The target is a DUF3467 domain-containing protein, and the site on it is made mostly of beta strands, with a short loop between two of them. The binder is a nanobody (VHH), whose three variable loops are called CDR1, CDR2 and CDR3.

Target sequence: MIDPKKINMNELPKKFVDGAIGAYGREFFSFALTSGNTLDSYSSTPRIMKSIALWMMKQIENYEKQFGEIDMSPPKVISPIQASDLDKPGEGKS

Starting nanobody: QVQLQESGGGLVQPGGSLRLSCAASGRTIGNDAVSWFRQAPGKEREFVAVAFLRRGRIFYADSVQGRFTVSRDDAKNTVYLQMNSLKPEDTAVYYCAIGEEGGFWAFISYWGQGTQVTVSA

The two are predicted to dock like this:
């Protein structure tokens, strides 16, 4: 049995995330991440999801302070979260 | 108004098959992400299948891989879930859900009412 206190994070399996799909209800967020032909699904509460999102935004902010602004310009990628998506929380769920 | 109407649920014996339909109105689904979810009593709703129709990729939960197949009929604006080799643990309410598909992401915005699938002798 592997001693949990000695887990080397660089030895854990890594998947390159190339896509995501998300949904939510009142009590839970359900989301999945894709990697090639595989899909891994996750469930979390709204509080935990908000904490993760804030943590990710802080990581990106720190990255951009060190390395410059991430280029999100066309034609590469439409932002995963669009302003219109934020304008309709919950109304499109049912 | 966007509406989704599931149909095709029912009672079936183990090993049997059912085909669920999800007909959409008020929105053309050709560039949407479409997902099938299911929820058994007392359990969290879970992904069954995800079809990214814009990019043409389809994913299945491990528990249904090889037994369930998603297909579509663009003329009828309808997505199907073919369920073969059904097991008692497949018993659940099945929901069709759709939403916008972007470059790396999709959001589920519209849900059907659900259709009951019961697998029992």
């Amino acid at each position: 049995m592997i001693d949990p206190k000695k887990i080397n994070m660089n030895e854990l399996p890594k998947k390159f995330v190339d896509g995501a799909i998300g949904a939510y209800g009142r009590e839970f967020f359900s989301f999945a991440l894709t990697s090639g032909n595989t899909l891994d699904s996750y469930s979390s509460t709204p509080r935990i999801m908000k904490s993760i999102a804030l943590w990710m935004m802080k990581q990106i902010e720190n990255y951009e302070k060190q390395f410059g602004e991430i280029d999100m310009s066309p034609p590469k990628v439409i932002s995963p979260i669009q302003a219109s998506d934020l304008d309709k929380p919950g109304e499109g769920k049912s | 108004q966007v509406q989704l109407q599931e149909s095709g649920g029912g009672l079936v014996q183990p090993g049997g098959s059912l085909r669920l339909s999800c007909a959409a109105s008020g929105r053309t689904i050709g560039n949407d992400a479409v997902s099938w979810f299911r929820q058994a009593p007392g359990k969290e709703r879970e992904f069954v299948a995800v079809a990214f129709l814009r990019r043409g990729r389809i994913f299945y939960a491990d528990s249904v891989q090889g037994r369930f197949t998603v297909s579509r009929d663009d003329a009828k604006n309808t997505v199907y879930l073919q369920m073969n080799s059904l097991k008692p643990e497949d018993t659940a309410v099945y929901y069709c859900a759709i939403g916008e598909e972007g470059g790396f992401w999709a959001f589920i915005s519209y849900w059907g009412q659900g259709t009951q699938v019961t697998v029992s002798a």

Residues are numbered sequentially along each chain, not by an antibody scheme. The site spans target strand residues D18 to Y24, F29 to A32, T34 and T38 to S41, plus loop residues G36 and N37. Nothing here is measured: the structures are predicted, and each effect on binding is a computed judgment of the interface. Each design is built on, and compared with, the best one so far, called the working design.

Q: In CDR3, W105 only grazes target A20. What does W105→V do?

A: The valine version is predicted to bind better and becomes the working design. The nanobody shifts its pose, yet V105 still only grazes A20. With no new contact at this position, a plausible reason is that removing the bulky indole lets CDR3 settle against the target strand. Valine also favors the extended backbone that strand pairing needs.

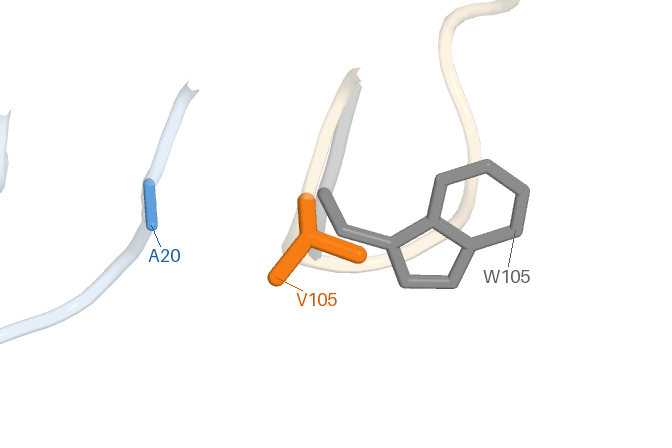
W105→V near target A20, with the old binder laid onto the new pose, the old side chain gray, the new one orange and the target blue. Each close-up shows one of several predicted models, with close polar atoms joined by dashes; the text counts only contacts that most of the models share.

Q: F59 in CDR2 rests against target T34, N37, T38 and L39. How does F59→S fare?

A: It is expected to help, and it is carried forward. Serine keeps those neighbors and adds a hydrogen bond to the backbone of target G36. Binder Y60 now pairs backbone to backbone with target N37 and L39, and binder R55 bonds to the backbone of target D18. In exchange, binder F52 eases off target I21 and T34, and binder R57 loses its bond to G36. The smaller side chain probably lets the two backbones come close enough to pair.

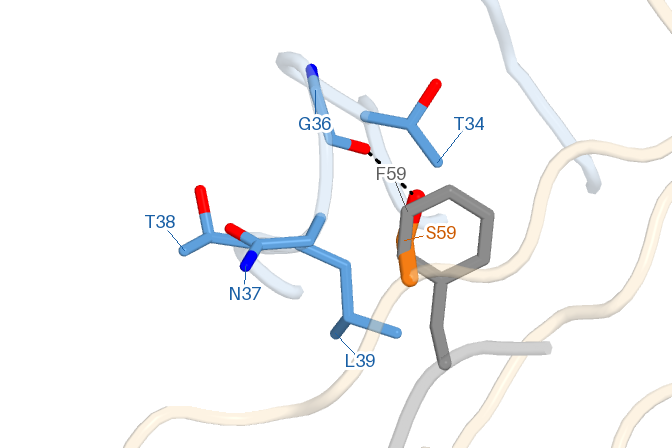
F59→S among target T34, G36, N37, T38 and L39.

Q: Binder F52 now brushes target A20, I21 and T34, while V105 brushes A20. What comes of F52→Y with V105→M?

A: This design is expected to be a weaker binder and is set aside. Y52 lies against target T34 and hydrogen bonds to it and to the A20 backbone, while M105 meets target G19 and A20. Binder R57 gains contact with target G36, but R55 loses its bond to target D18. The added contacts may come at the cost of overall fit, though neither mutation can be blamed alone.

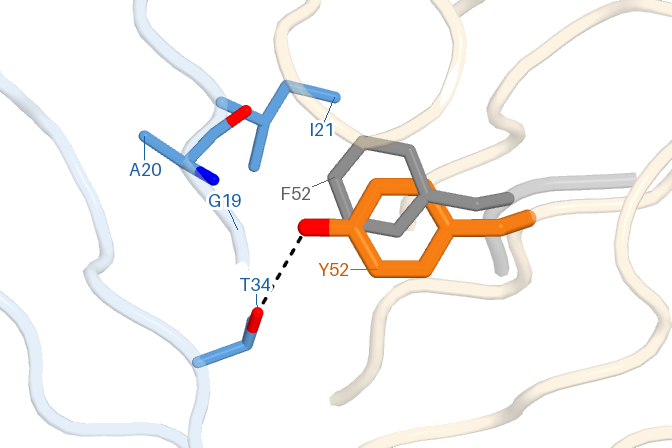
F52→Y beside target G19, A20, I21 and T34.

Q: Binder A106 sits on target I21 and forms backbone hydrogen bonds with A20 and G22. What if A106→S is paired with F52→A, removing the ring near target A20, I21 and T34?

A: The pair is predicted to bind worse, so neither is kept. A52 has no lasting contact with the target. S106 retains I21 and the A20 bond but loses the G22 bond, and binder R55 lets go of target D18. A polar hydroxyl may sit poorly against hydrophobic I21, although the missing ring could also be responsible.

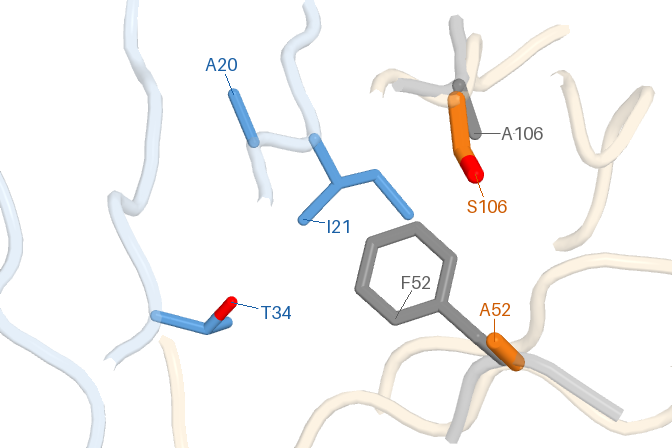
A106→S and F52→A with target A20, I21 and T34.

Q: T28 in CDR1 makes no regular contact with the target. What is the effect of T28→N?

A: Predicted binding is about the same, and T28 stays. Asparagine does not engage the target either, which fits an exchange of small polar residues outside the interface.

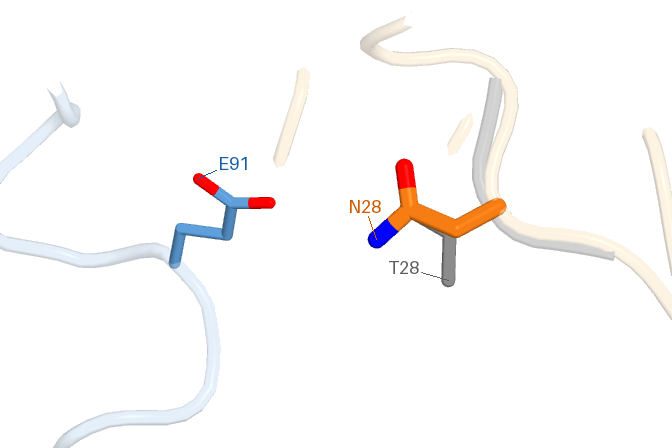
T28→N and target E91, with the old binder laid onto the new pose.

Q: F104 in CDR3 shares a backbone hydrogen bond with target A20. How does F104→R compare?

A: Little change in binding is expected, and the working design stands. R104 makes the same bond. Because that bond uses main-chain atoms, even trading an aromatic ring for a positive charge seems to matter little.

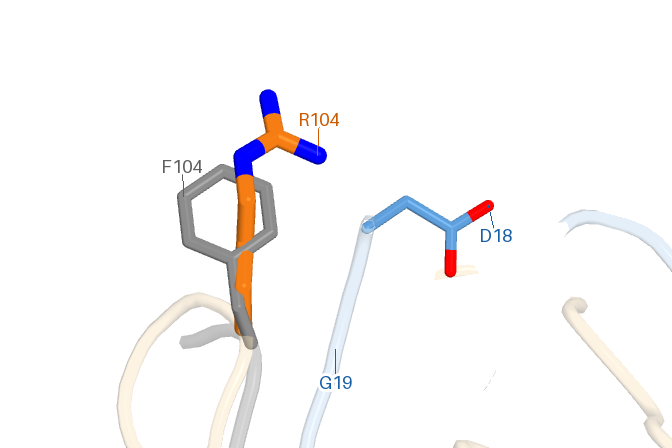
F104→R near target D18 and G19.

Q: V50 in CDR2 nestles against target I21 and L39, and F104 bonds to the backbone of target A20. What about V50→I with F104→G?

A: The combination is predicted to bind far worse and is dropped. No reliable pose emerges, so contacts cannot explain the result. Isoleucine might crowd a snug hydrophobic patch, or glycine might make CDR3 too flexible to hold its pairing.

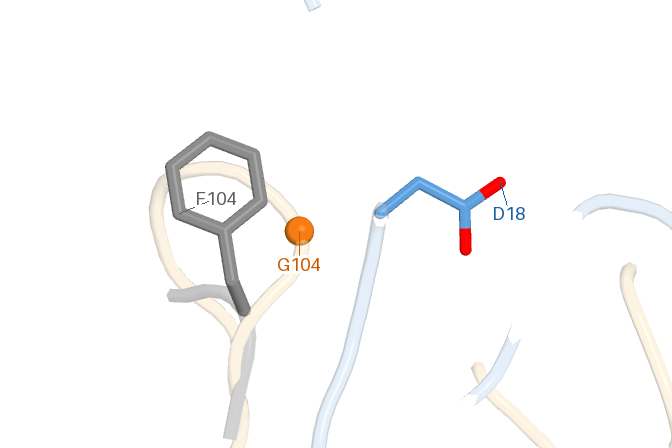
F104→G near target D18.

Q: Binder V105 has only a glancing contact with target A20. What happens with V105→L?

A: Leucine is expected to hurt, so valine remains. L105 presses more fully on A20, but binder I108 loses its packing against target G22. Since valine also outdoes tryptophan in the predictions, this position appears to prefer a compact, beta-branched side chain to one with greater reach.

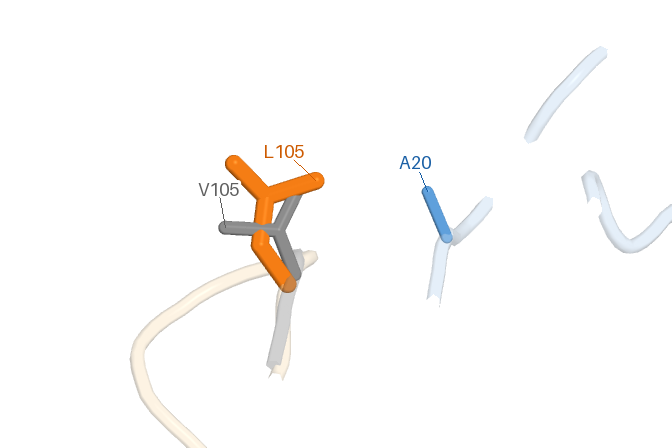
V105→L beside target A20.

Q: Binder S59 touches target T34 and N37 to L39 and bonds to the G36 backbone, while F52 skims target A20, I21 and T34. How do F52→I and S59→N do together?

A: They are expected to make a much weaker binder and are not adopted. The nanobody cannot be placed with confidence, leaving no contacts to interpret. Asparagine may be too large for the space serine occupies, but the effect of I52 cannot be separated out.

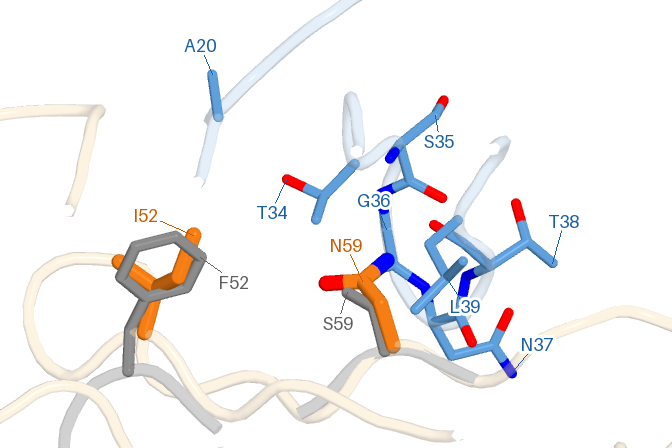
S59→N and F52→I laid onto the earlier pose, with target A20 and T34 through L39.

Q: What does S59→P do at that same position, where serine bonds to the backbone of target G36?

A: The proline design is predicted to bind worse, and serine is retained. P59 still touches target T34, N37, T38 and L39, but has no hydroxyl to offer G36. Binder F52 gains packing on T34, and the backbone of binder F47 bonds to target S41. These gains apparently do not offset the lost bond or the constraint proline puts on a strand.

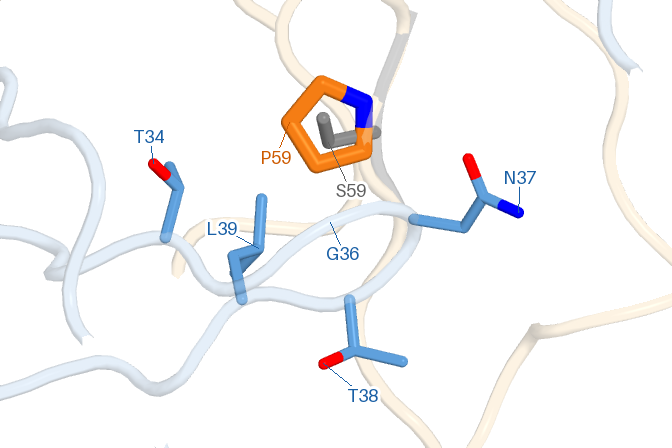
S59→P with target T34 and G36 through L39, the old binder laid onto the new pose.

Q: Binder A106 lies against target I21, with its backbone bonded to A20 and G22. How does A106→I turn out?

A: A large loss of binding is predicted, and alanine stays. I106 keeps those bonds and the I21 contact, but the pose moves. Binder I108 gives up target A23, which binder W111 picks up, and R55 loses its bond to target D18. The larger side chain probably fits only by displacing the rest of the nanobody.

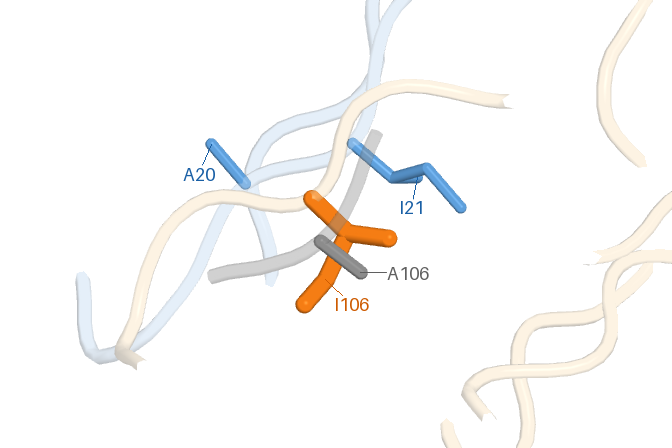
A106→I by target A20 and I21, with the old binder laid onto the new pose.

Q: I58 in CDR2 just reaches target G36 and N37, and F104 pairs with target A20. What follows from I58→Y with F104→I?

A: The design is expected to bind about equally well, and neither mutation is taken up. Y58 remains at the fringe of the same target loop. I104 keeps the backbone bond and adds contact with target D18, with no evident benefit to the pair.

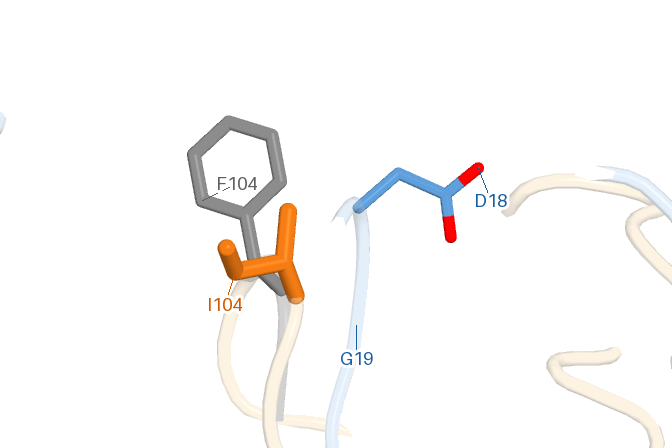
F104→I next to target D18 and G19.

Q: G30 in CDR1 has no stable target contact, and F107 in CDR3 lightly touches target G22. What do G30→S and F107→W bring?

A: The result is expected to be a stronger binder, and both mutations enter the working design. S30 still does not engage the target, whereas W107 spreads over target G22, A23, Y24 and F29. Glycine leaves room on the face of a strand, and a broad indole can cover it while reaching nearby aromatic rings. That makes W107 the likelier cause, though it is not tested alone.

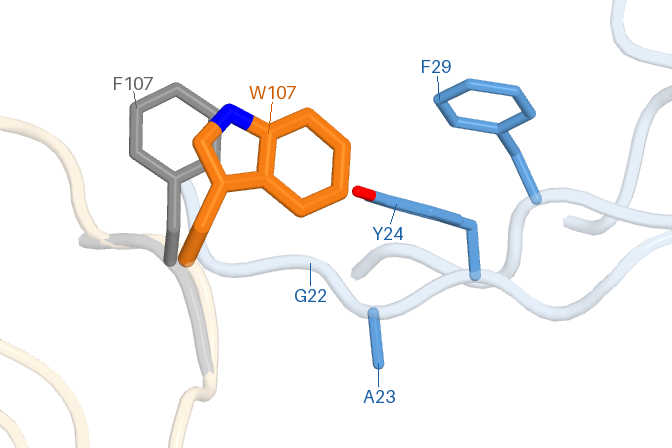
F107→W with target G22, A23, Y24 and F29.

Q: The binder's S35, in CDR1, grazes target I21, while A106 sits on I21 and pairs with target A20 and G22. What is the result of S35→W with A106→Q?

A: Together they are expected to hurt badly, and both are discarded. The prediction yields no trustworthy pose. Both mutations add bulk near I21, so crowding is a reasonable guess, in line with A106→I.

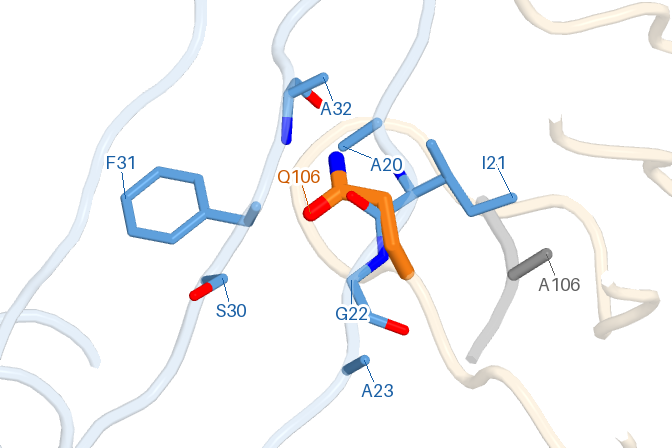
A106→Q laid onto the earlier pose, with target A20 to A23 and S30 to A32.

Q: Binder S59 still contacts target T34 and N37 to L39 and bonds to G36. With W107 present, what does the reversal S59→F do?

A: It is predicted to bind far worse, so the working design keeps serine. The pose shifts, and F59 touches T34, N37 and L39 but loses T38 and the G36 bond. Binder V50 leaves target L39. Target D18 loses both its hydrogen bond from binder R55 and its salt bridge with binder R57, which turns to the G36 backbone. The ring seems to wedge CDR2 out of position.

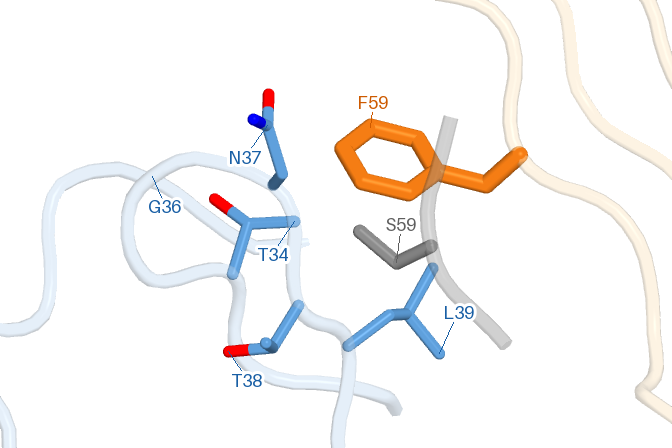
S59→F among target T34, G36, N37, T38 and L39.

Q: Binder F104 holds target A20 through its main chain. How does F104→S fare?

A: The mutation is expected to be neutral, and phenylalanine is left in place. Serine preserves the backbone bond, as arginine and isoleucine do. The loss predicted for V50→I with F104→G is therefore unlikely to stem simply from removing the ring.

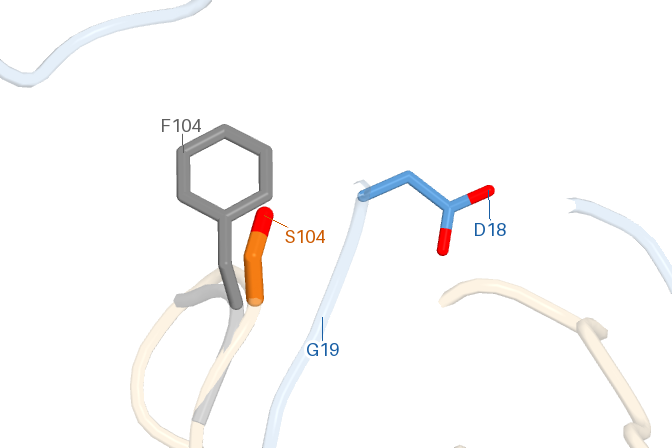
F104→S near target D18 and G19.

Q: G103 in CDR3 has no consistent target contact, and V105 skims target A20. What about G103→R with V105→F?

A: This design is predicted to bind worse and is not kept. R103 hydrogen bonds to the backbones of target M72 and S73 and leans on P74, outside the main site, while F105 lies against A20. Bulk at 105 is a plausible cause, given the leucine result, but replacing a flexible glycine could also strain the loop.

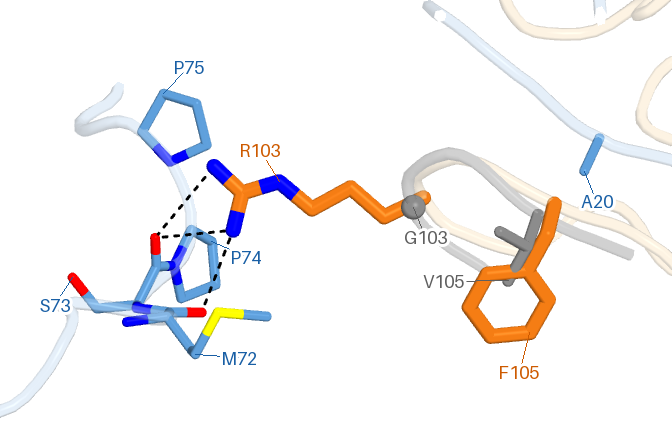
G103→R and V105→F with target A20, M72, S73, P74 and P75.

Q: Which design comes out best overall?

A: It is the one carrying G30→S, F59→S, W105→V and F107→W. It is predicted to bind far better than the starting nanobody, with moderate confidence in the modelled interface.

Its sequence: QVQLQESGGGLVQPGGSLRLSCAASGRTISNDAVSWFRQAPGKEREFVAVAFLRRGRISYADSVQGRFTVSRDDAKNTVYLQMNSLKPEDTAVYYCAIGEEGGFVAWISYWGQGTQVTVSA

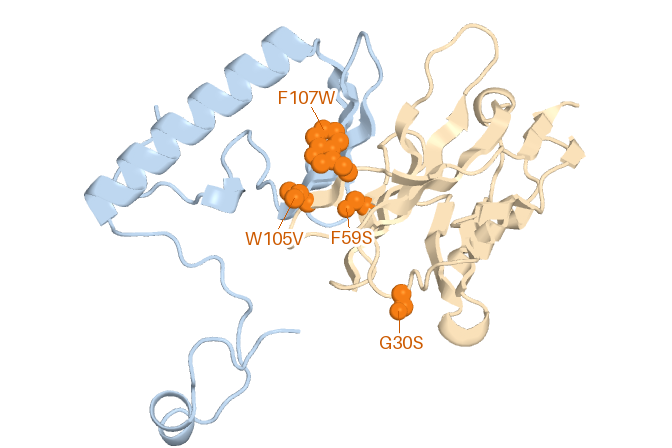
The whole final complex, with the target pale blue, the binder pale orange and the side chains that differ from the start as orange spheres.

Q: What does this target want from a binder?

A: The predictions favor backbone pairing on both sides of a hydrophobic patch. Binder F104, A106 and I108 pair with target A20 and G22, while binder Y60 pairs with target N37 and L39. Between them, binder F47, V50, A106 and I108 surround target I21, and binder V50 and A61 cover target L39. Binder R55 and R57 add polar links to target D18.

The favored side chains are small where the chains come close: serine at binder position 59 to bond with target G36, valine at 105 and alanine at 106. A large aromatic appears to suit binder position 107, facing target G22 to Y24 and F29, although that tryptophan arrives together with S30. Binder position 104 accepts aromatic, charged or small polar residues.

The predictions argue against bulk at 59, 105 or 106 and against proline at 59. Replacing binder V50 or F52, or putting glycine at 104, looks risky, though those mutations are seen only in pairs. Extra contacts alone are a poor guide, since several designs gain them, lose others elsewhere and are predicted to bind worse.